# Side-chain substitutions in a minibinder against an XRE-family antidote protein

The target was a bacterial plasmid maintenance system antidote protein of the XRE family. Its binding site comprised an N-terminal segment and neighbouring helices and loops. All structures were computed, and the effect of each sequence change was inferred from a predicted interface rather than measured.

Target sequence: MLTTATMKRRPTPPGEMLLEEYLKPAGITQVALAAKMGVPIQRVNGIIAGRRAVTAETAILLSRALGTTPELWLNLQVAVDLWDAQQRMPRGRLVARAHAPAHPAGNPVARSVRRRDR

Starting binder (90 residues): SEEEEEEYEKELDKVRKKQRKKIRKFRRKLLKKAKGKKTDKTPKIVNIIMEPLAQPYLAIEISSASPEEKEKIFDEAEENLLHIFDILIQ

In silico complex, binder last:
Amino acid sequence: MLTTATMKRRPTPPGEMLLEEYLKPAGITQVALAAKMGVPIQRVNGIIAGRRAVTAETAILLSRALGTTPELWLNLQVAVDLWDAQQRMPRGRLVARAHAPAHPAGNPVARSVRRRDR
Amino acid sequence: SEEEEEEYEKELDKVRKKQRKKIRKFRRKLLKKAKGKKTDKTPKIVNIIMEPLAQPYLAIEISSASPEEKEKIFDEAEENLLHIFDILIQ
């Protein structure tokens, strides 16, 4: 689970991951990706430039075009959104309230953390 | 101080670049292993196998693990993913 307490620097946004690790290495152009997704090129351009957030619909289209889960793109978007919001908020208040709950409602730590054995 | 913060950010950038190089090398290894067995599903299988390495929860900038621990985690994940890939392409 991602929390602001564990982020050490701005995480890789989805557009950067898309361009640098999925499109360029596979030789896929942004135009070809947009065509495969059935969307205007401006949506792909906007995501890559960081001007557009990845929505659930776009994440599904990316996953189908590239063979990923939609969660990959949504998780990357969430991480960068949390980081960016954190930087805009006053530090004093953020420090006092940045304790994203360390289980205020009682979720057992053992279950809600990354106990994913595989 | 500003100098310490700037130096820390530079160190994190170096670690991120190293991690990205490992991801790219892994992709090339997968493509090499598939060369004589390539199908039209191969590009998507490669992306499926690579995905855990691209997830933000394994991103080096989020984990507090030491550089050595991060490298060990990547090597173990890479080894496991390679085994799964061998099953999927055969």

Initially, binder helix 1 faced the target's basic K8–R10 segment and acidic E16 and E21. Helix 2 lay against target M17, Y22 and the stretch from L66 to L76. Each design was made from, and compared with, the best sequence so far, termed the template.

## E9L/A54I/E78F

E9L/A54I/E78F was flagged for a possible affinity gain and became the template. Binder position 9, previously without stable contact, now packed against target K8 and R9, whose aliphatic stems can accommodate leucine. Binder I54 only grazed target M17, Y22 and L72, whereas alanine had packed against the first two. Position 78 remained outside the interface. The new leucine contact plausibly helped, but was not tested alone.

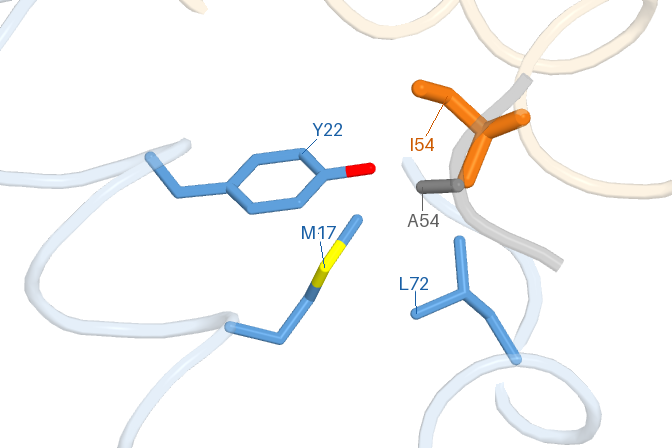
A54I beside target M17, Y22 and L72, with the old side chain gray, the new one orange and target residues blue. Each close-up shows one of several predicted models, with close polar atoms joined by dashes; the text goes by what most predictions agree on, which may be fewer bonds.

## N47R/I48S/S64D

Variant N47R/I48S/S64D behaved in the model as a severely compromised binder, with no reliable placement on the target. In the template, N47 had packed against target Y22 and hydrogen-bonded to the L66 backbone, while I48 met target G67 and S64 met target T6. Arginine may have been too long for the asparagine's niche, although any of the three substitutions could have contributed.

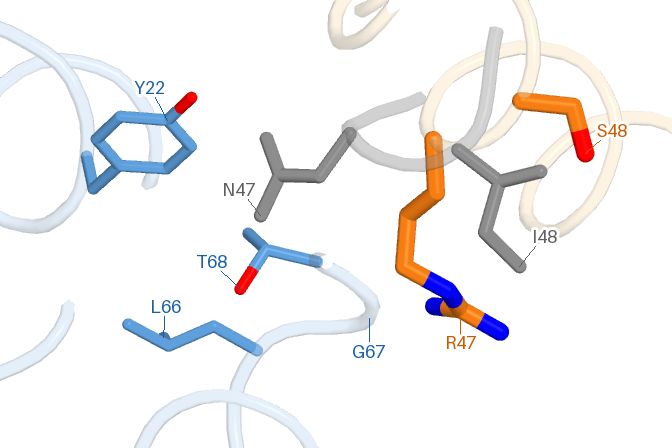
N47R/I48S laid onto the template's pose, near target Y22, L66, G67 and T68.

## E4D/P56T

Given E4D/P56T, the binder was predicted to bind better, and both substitutions were retained. Neither position made a stable target contact immediately before or after the change. Binder Y57 gained a hydrogen bond to target T12, while binder R20 lost one. Replacing a proline may have relaxed helix 2, but direct contacts offered no explanation.

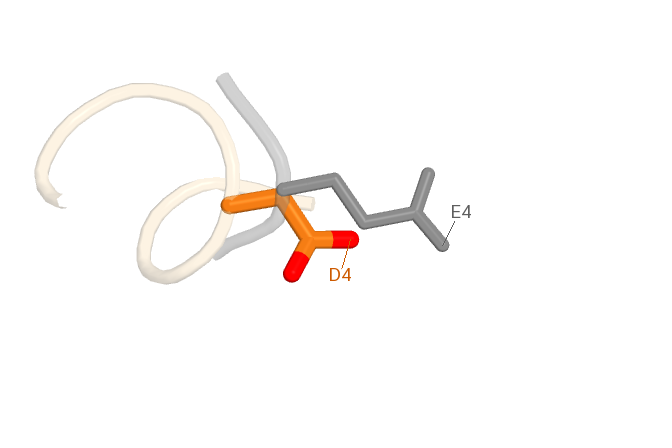
E4D, with no target residue close enough to draw.

## L9Y/R20T

L9Y/R20T was flagged for a large predicted affinity loss. Binder R20 had formed salt bridges with target E16 and E21, and the short, neutral threonine reached neither. Binder Y9 kept the packing against target K8 but not R9. Removing a charge partner for two glutamates was a likely cause, though the tyrosine's share was unresolved.

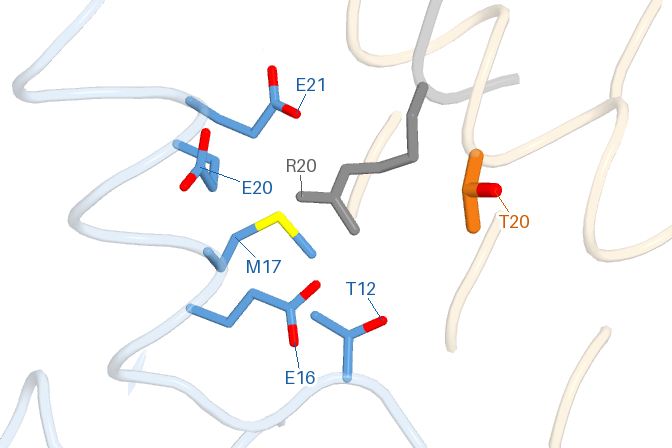
R20T near target T12, E16, M17, E20 and E21.

## R16E/I23N

Variant R16E/I23N was modelled as a much poorer binder. Binder position 16 exchanged a hydrogen bond to the target R10 backbone for a salt bridge with R9 and a hydrogen bond to T12. Binder N23 hydrogen-bonded to target E21, which isoleucine had only brushed. However, binder R20 and R24 stopped packing against E21, and R24 moved its salt bridge to target E20. The new polar contacts apparently could not offset this rearrangement.

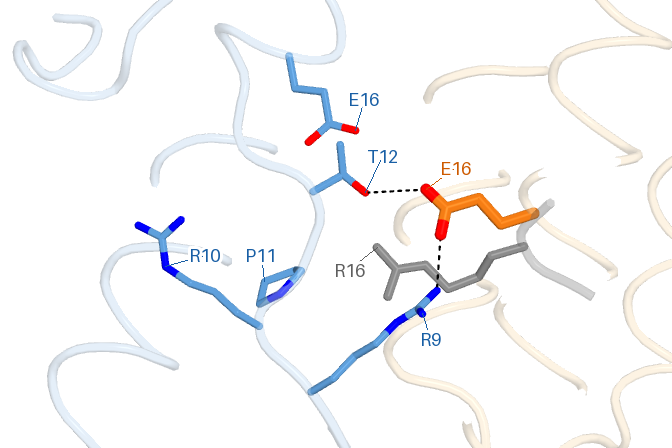
R16E near target R9, R10, P11, T12 and E16.

## I48K

With I48K, the binder was expected to bind about as well as before, and the template was unchanged. Both side chains made only marginal contact with target G67, suggesting that this peripheral position did not require a hydrophobic residue.

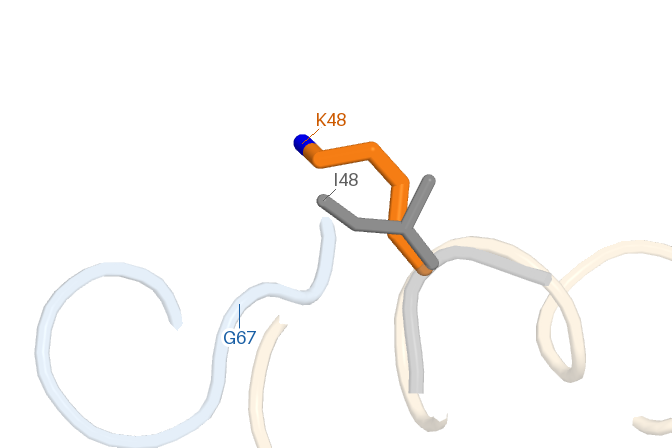
I48K beside target G67.

## L9F/L12K

L9F/L12K was flagged for a possible affinity loss. Binder L9 had packed against target K8 and R9, and L12 had lightly touched K8. Both replacements packed against target M7 instead. The aromatic ring may have fitted the lysine and arginine stems less well, and the added lysine brought positive charge to an already basic segment.

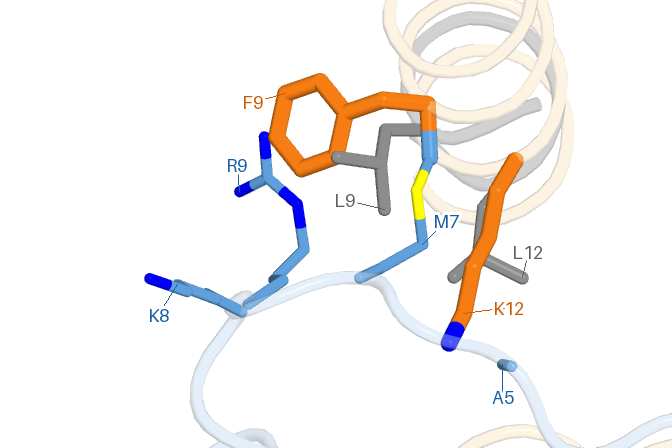
L9F/L12K near target A5, M7, K8 and R9.

## E61H

Variant E61H behaved in the model much like the template and was not retained. Binder E61 had packed against target P11 and T12 and hydrogen-bonded to both the backbone and side chain of T12. Histidine made no stable contact, and the bond from binder Y57 to T12 also disappeared. These interactions therefore seemed dispensable in this background.

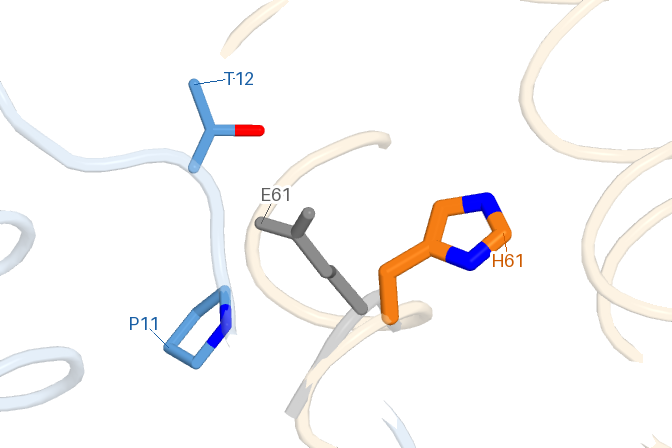
E61H beside target P11 and T12.

## N47R/Q55R/Y57K

Given N47R/Q55R/Y57K, the binder was predicted to bind worse. Binder R47 packed against target G67, giving up the asparagine's contacts with Y22 and L66. Binder R55 turned weak contacts into a hydrogen bond to target T69 and packing against L72. Binder K57 stayed on target M17 but lacked the tyrosine's bond to T12. On helix 1, R20 lost its salt bridge to target E21, so the added basic residues may have disturbed the fit well beyond their own positions.

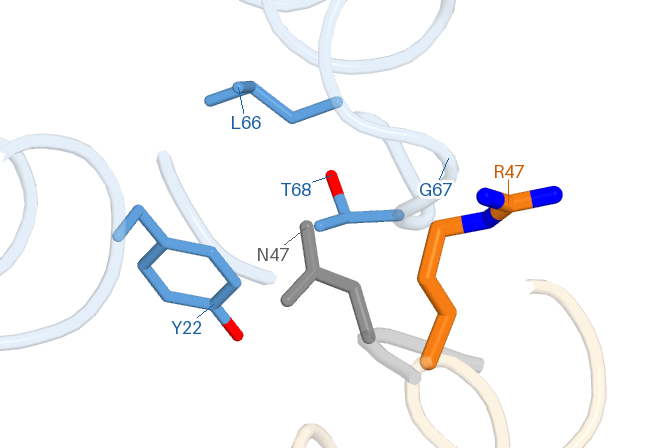
N47R near target Y22, L66, G67 and T68.

## L9A/D13A/E51Q

L9A/D13A/E51Q was flagged for a large drop in predicted affinity. Binder A9 scarcely reached target K8 and R9, and A13 replaced a salt bridge to R9 with simple packing. Binder Q51 still hydrogen-bonded to target T69, but lost the backbone bond and the packing against T68 and T69. Glutamate, with two accepting oxygens, probably suited this loop better, although all three substitutions weakened contacts.

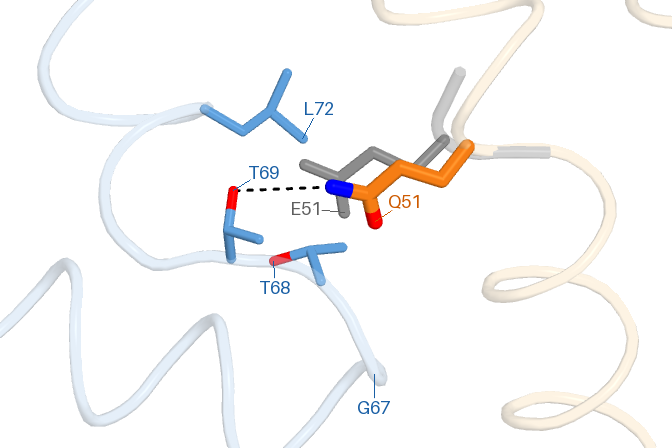
E51Q near target G67, T68, T69 and L72.

## P52S

Variant P52S was modelled as an improved binder and became the template. Neither proline nor serine made stable target contact. Elsewhere, binder E5 gained a salt bridge with target K8 and binder I54 packed against target Y22, while several other contacts lapsed. The benefit was presumably indirect: serine restores the backbone NH that proline lacks and may have let helix 2 settle more favorably.

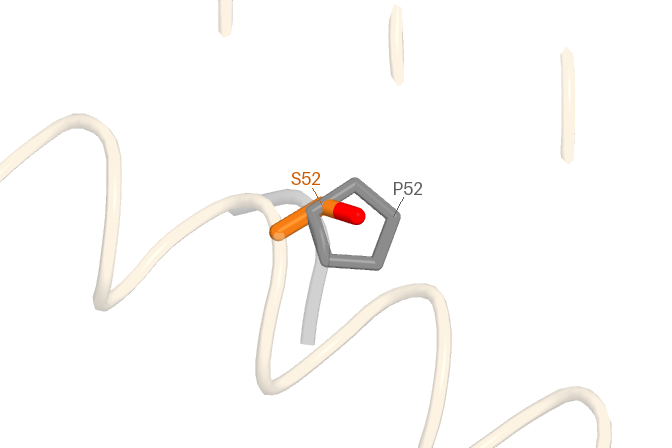
P52S, with no target residue close enough to draw.

## E5I/Y8R/R27L

With E5I/Y8R/R27L, the binder was expected to bind far worse, and no trustworthy complex was obtained. The substitutions removed the carboxylate paired with target K8 and placed arginine where binder Y8 had skimmed that same lysine. They also removed the side chain through which binder R27 hydrogen-bonded to the target E21 backbone. Poorer charge complementarity at both ends of helix 1 was a plausible explanation.

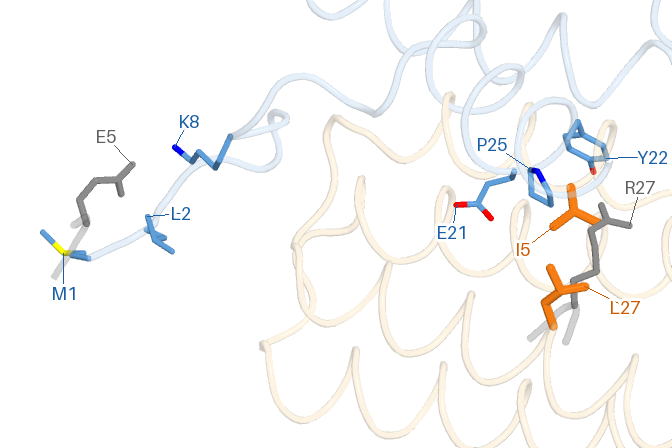
R27L and E5I laid onto the template's pose, near target K8, E21, Y22 and P25.

## R16K

R16K was flagged as probably neutral for affinity and was not retained. The arginine's hydrogen bond to the target R10 backbone gave way to slight contact with R10 and T12. That bond thus appeared unnecessary, at least when the positive charge was preserved.

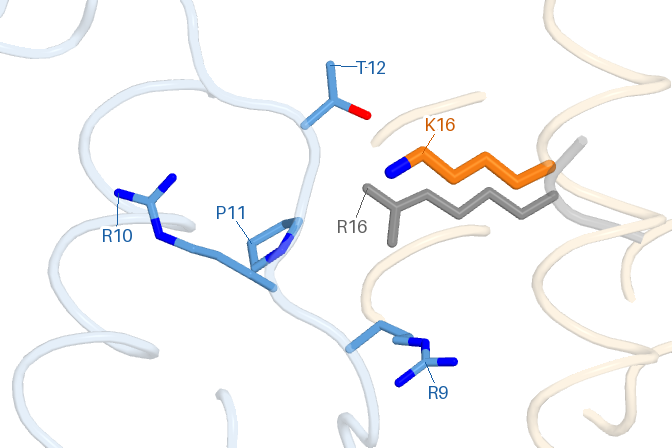
R16K near target R9, R10, P11 and T12.

## R20S/Q55V/E61W

Variant R20S/Q55V/E61W was modelled as a greatly weakened binder whose position could not be assigned with confidence. Serine could not reproduce the salt bridges from binder R20 to target E16 and E21. Valine lacked the amide with which binder Q55, packed against target L72, had bonded to N75. Tryptophan introduced bulk beside target P11 and T12. Since histidine had been tolerated at position 61, the loss of R20 or Q55, or crowding by tryptophan, seemed likelier causes than the missing glutamate.

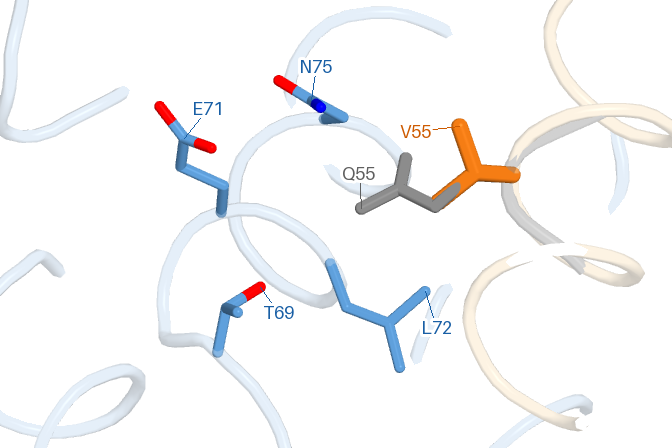
Q55V laid onto the template's pose, near target T69, E71, L72 and N75.

## K25E/D40E/V46Y

Given K25E/D40E/V46Y, the binder was predicted to bind better, and this sequence became the template. None of the three positions held a stable target contact before or after substitution. Binder R27, however, gained a salt bridge with target E21 and packing against E21 and P25. This may have underlain the improvement, but the contacts did not reveal how the substitutions produced it.

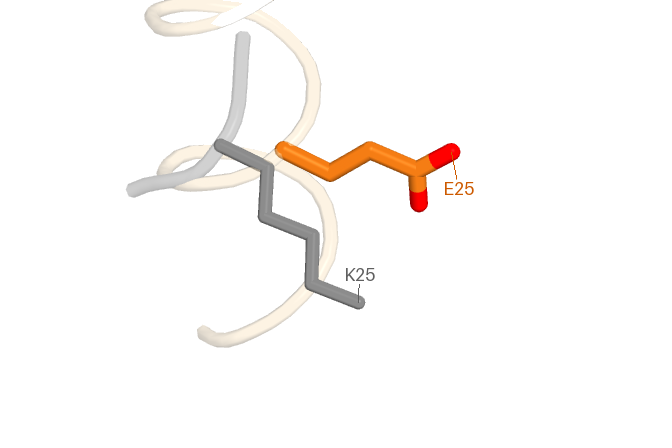
K25E, with the previous binder laid onto the new pose and no target residue close enough to draw.

## Y8W/I23Y

Y8W/I23Y was flagged for a possible affinity loss. Binder position 8 left its glancing contact with target K8 and packed against W83. Binder Y23 packed against target M17 and E21, where isoleucine had just reached E21. The binder shifted on the target, and its L9 lost contact with target K8 and R9. The larger side chains may have won local packing at the expense of the overall fit.

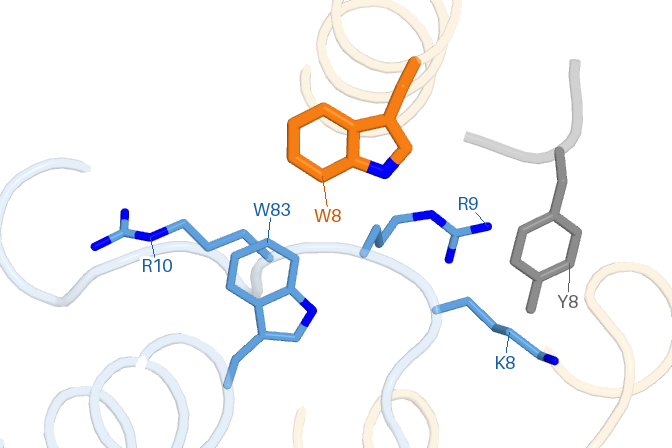
Y8W near target K8, R9, R10 and W83, with the previous binder laid onto the new pose.

## Final design and interface preferences

The best design carried E4D/E9L/K25E/D40E/V46Y/P52S/A54I/P56T/E78F. Its interface was predicted with confidence and was far more favorable than that of the starting binder.

Final sequence: SEEDEEEYLKELDKVRKKQRKKIREFRRKLLKKAKGKKTEKTPKIYNIIMESLIQTYLAIEISSASPEEKEKIFDEAFENLLHIFDILIQ

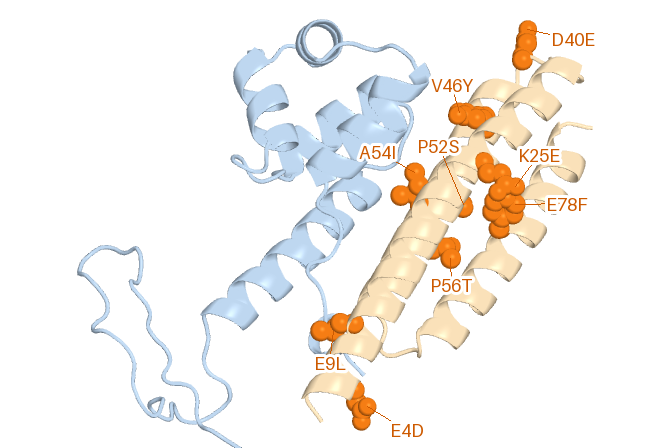
The final complex, with the target pale blue, the binder pale orange and side chains differing from the start shown as orange spheres.

The predictions favored a helix 1 that complemented the target's charges. Binder L9 and L12 supplied aliphatic packing against the target's K8–R9 segment, and acidic D13 paired with R9. Binder R20, R24 and R27 supplied long, basic side chains to target E21, with R20 also reaching E16.

On helix 2, the favored arrangement placed a carboxylate, binder E51, at target T69 and an amide, Q55, at target N75. Binder I54, Y57 and L58 covered target M17, Y22 and L76 with hydrophobic surface. Serine was preferred to proline at binder position 52, and proline removal at 56 also accompanied a predicted gain. Lysine at 16 or 48 and histidine at 61 were tolerated.

The predictions disfavored designs that shortened binder R20, introduced arginine at 47, replaced L9 with alanine or an aromatic residue, or removed the acidic partners of target K8 and R9. Designs altering Y8, I23 or Q55 also fared worse. Because these substitutions were all tested in combination, their individual costs remained uncertain.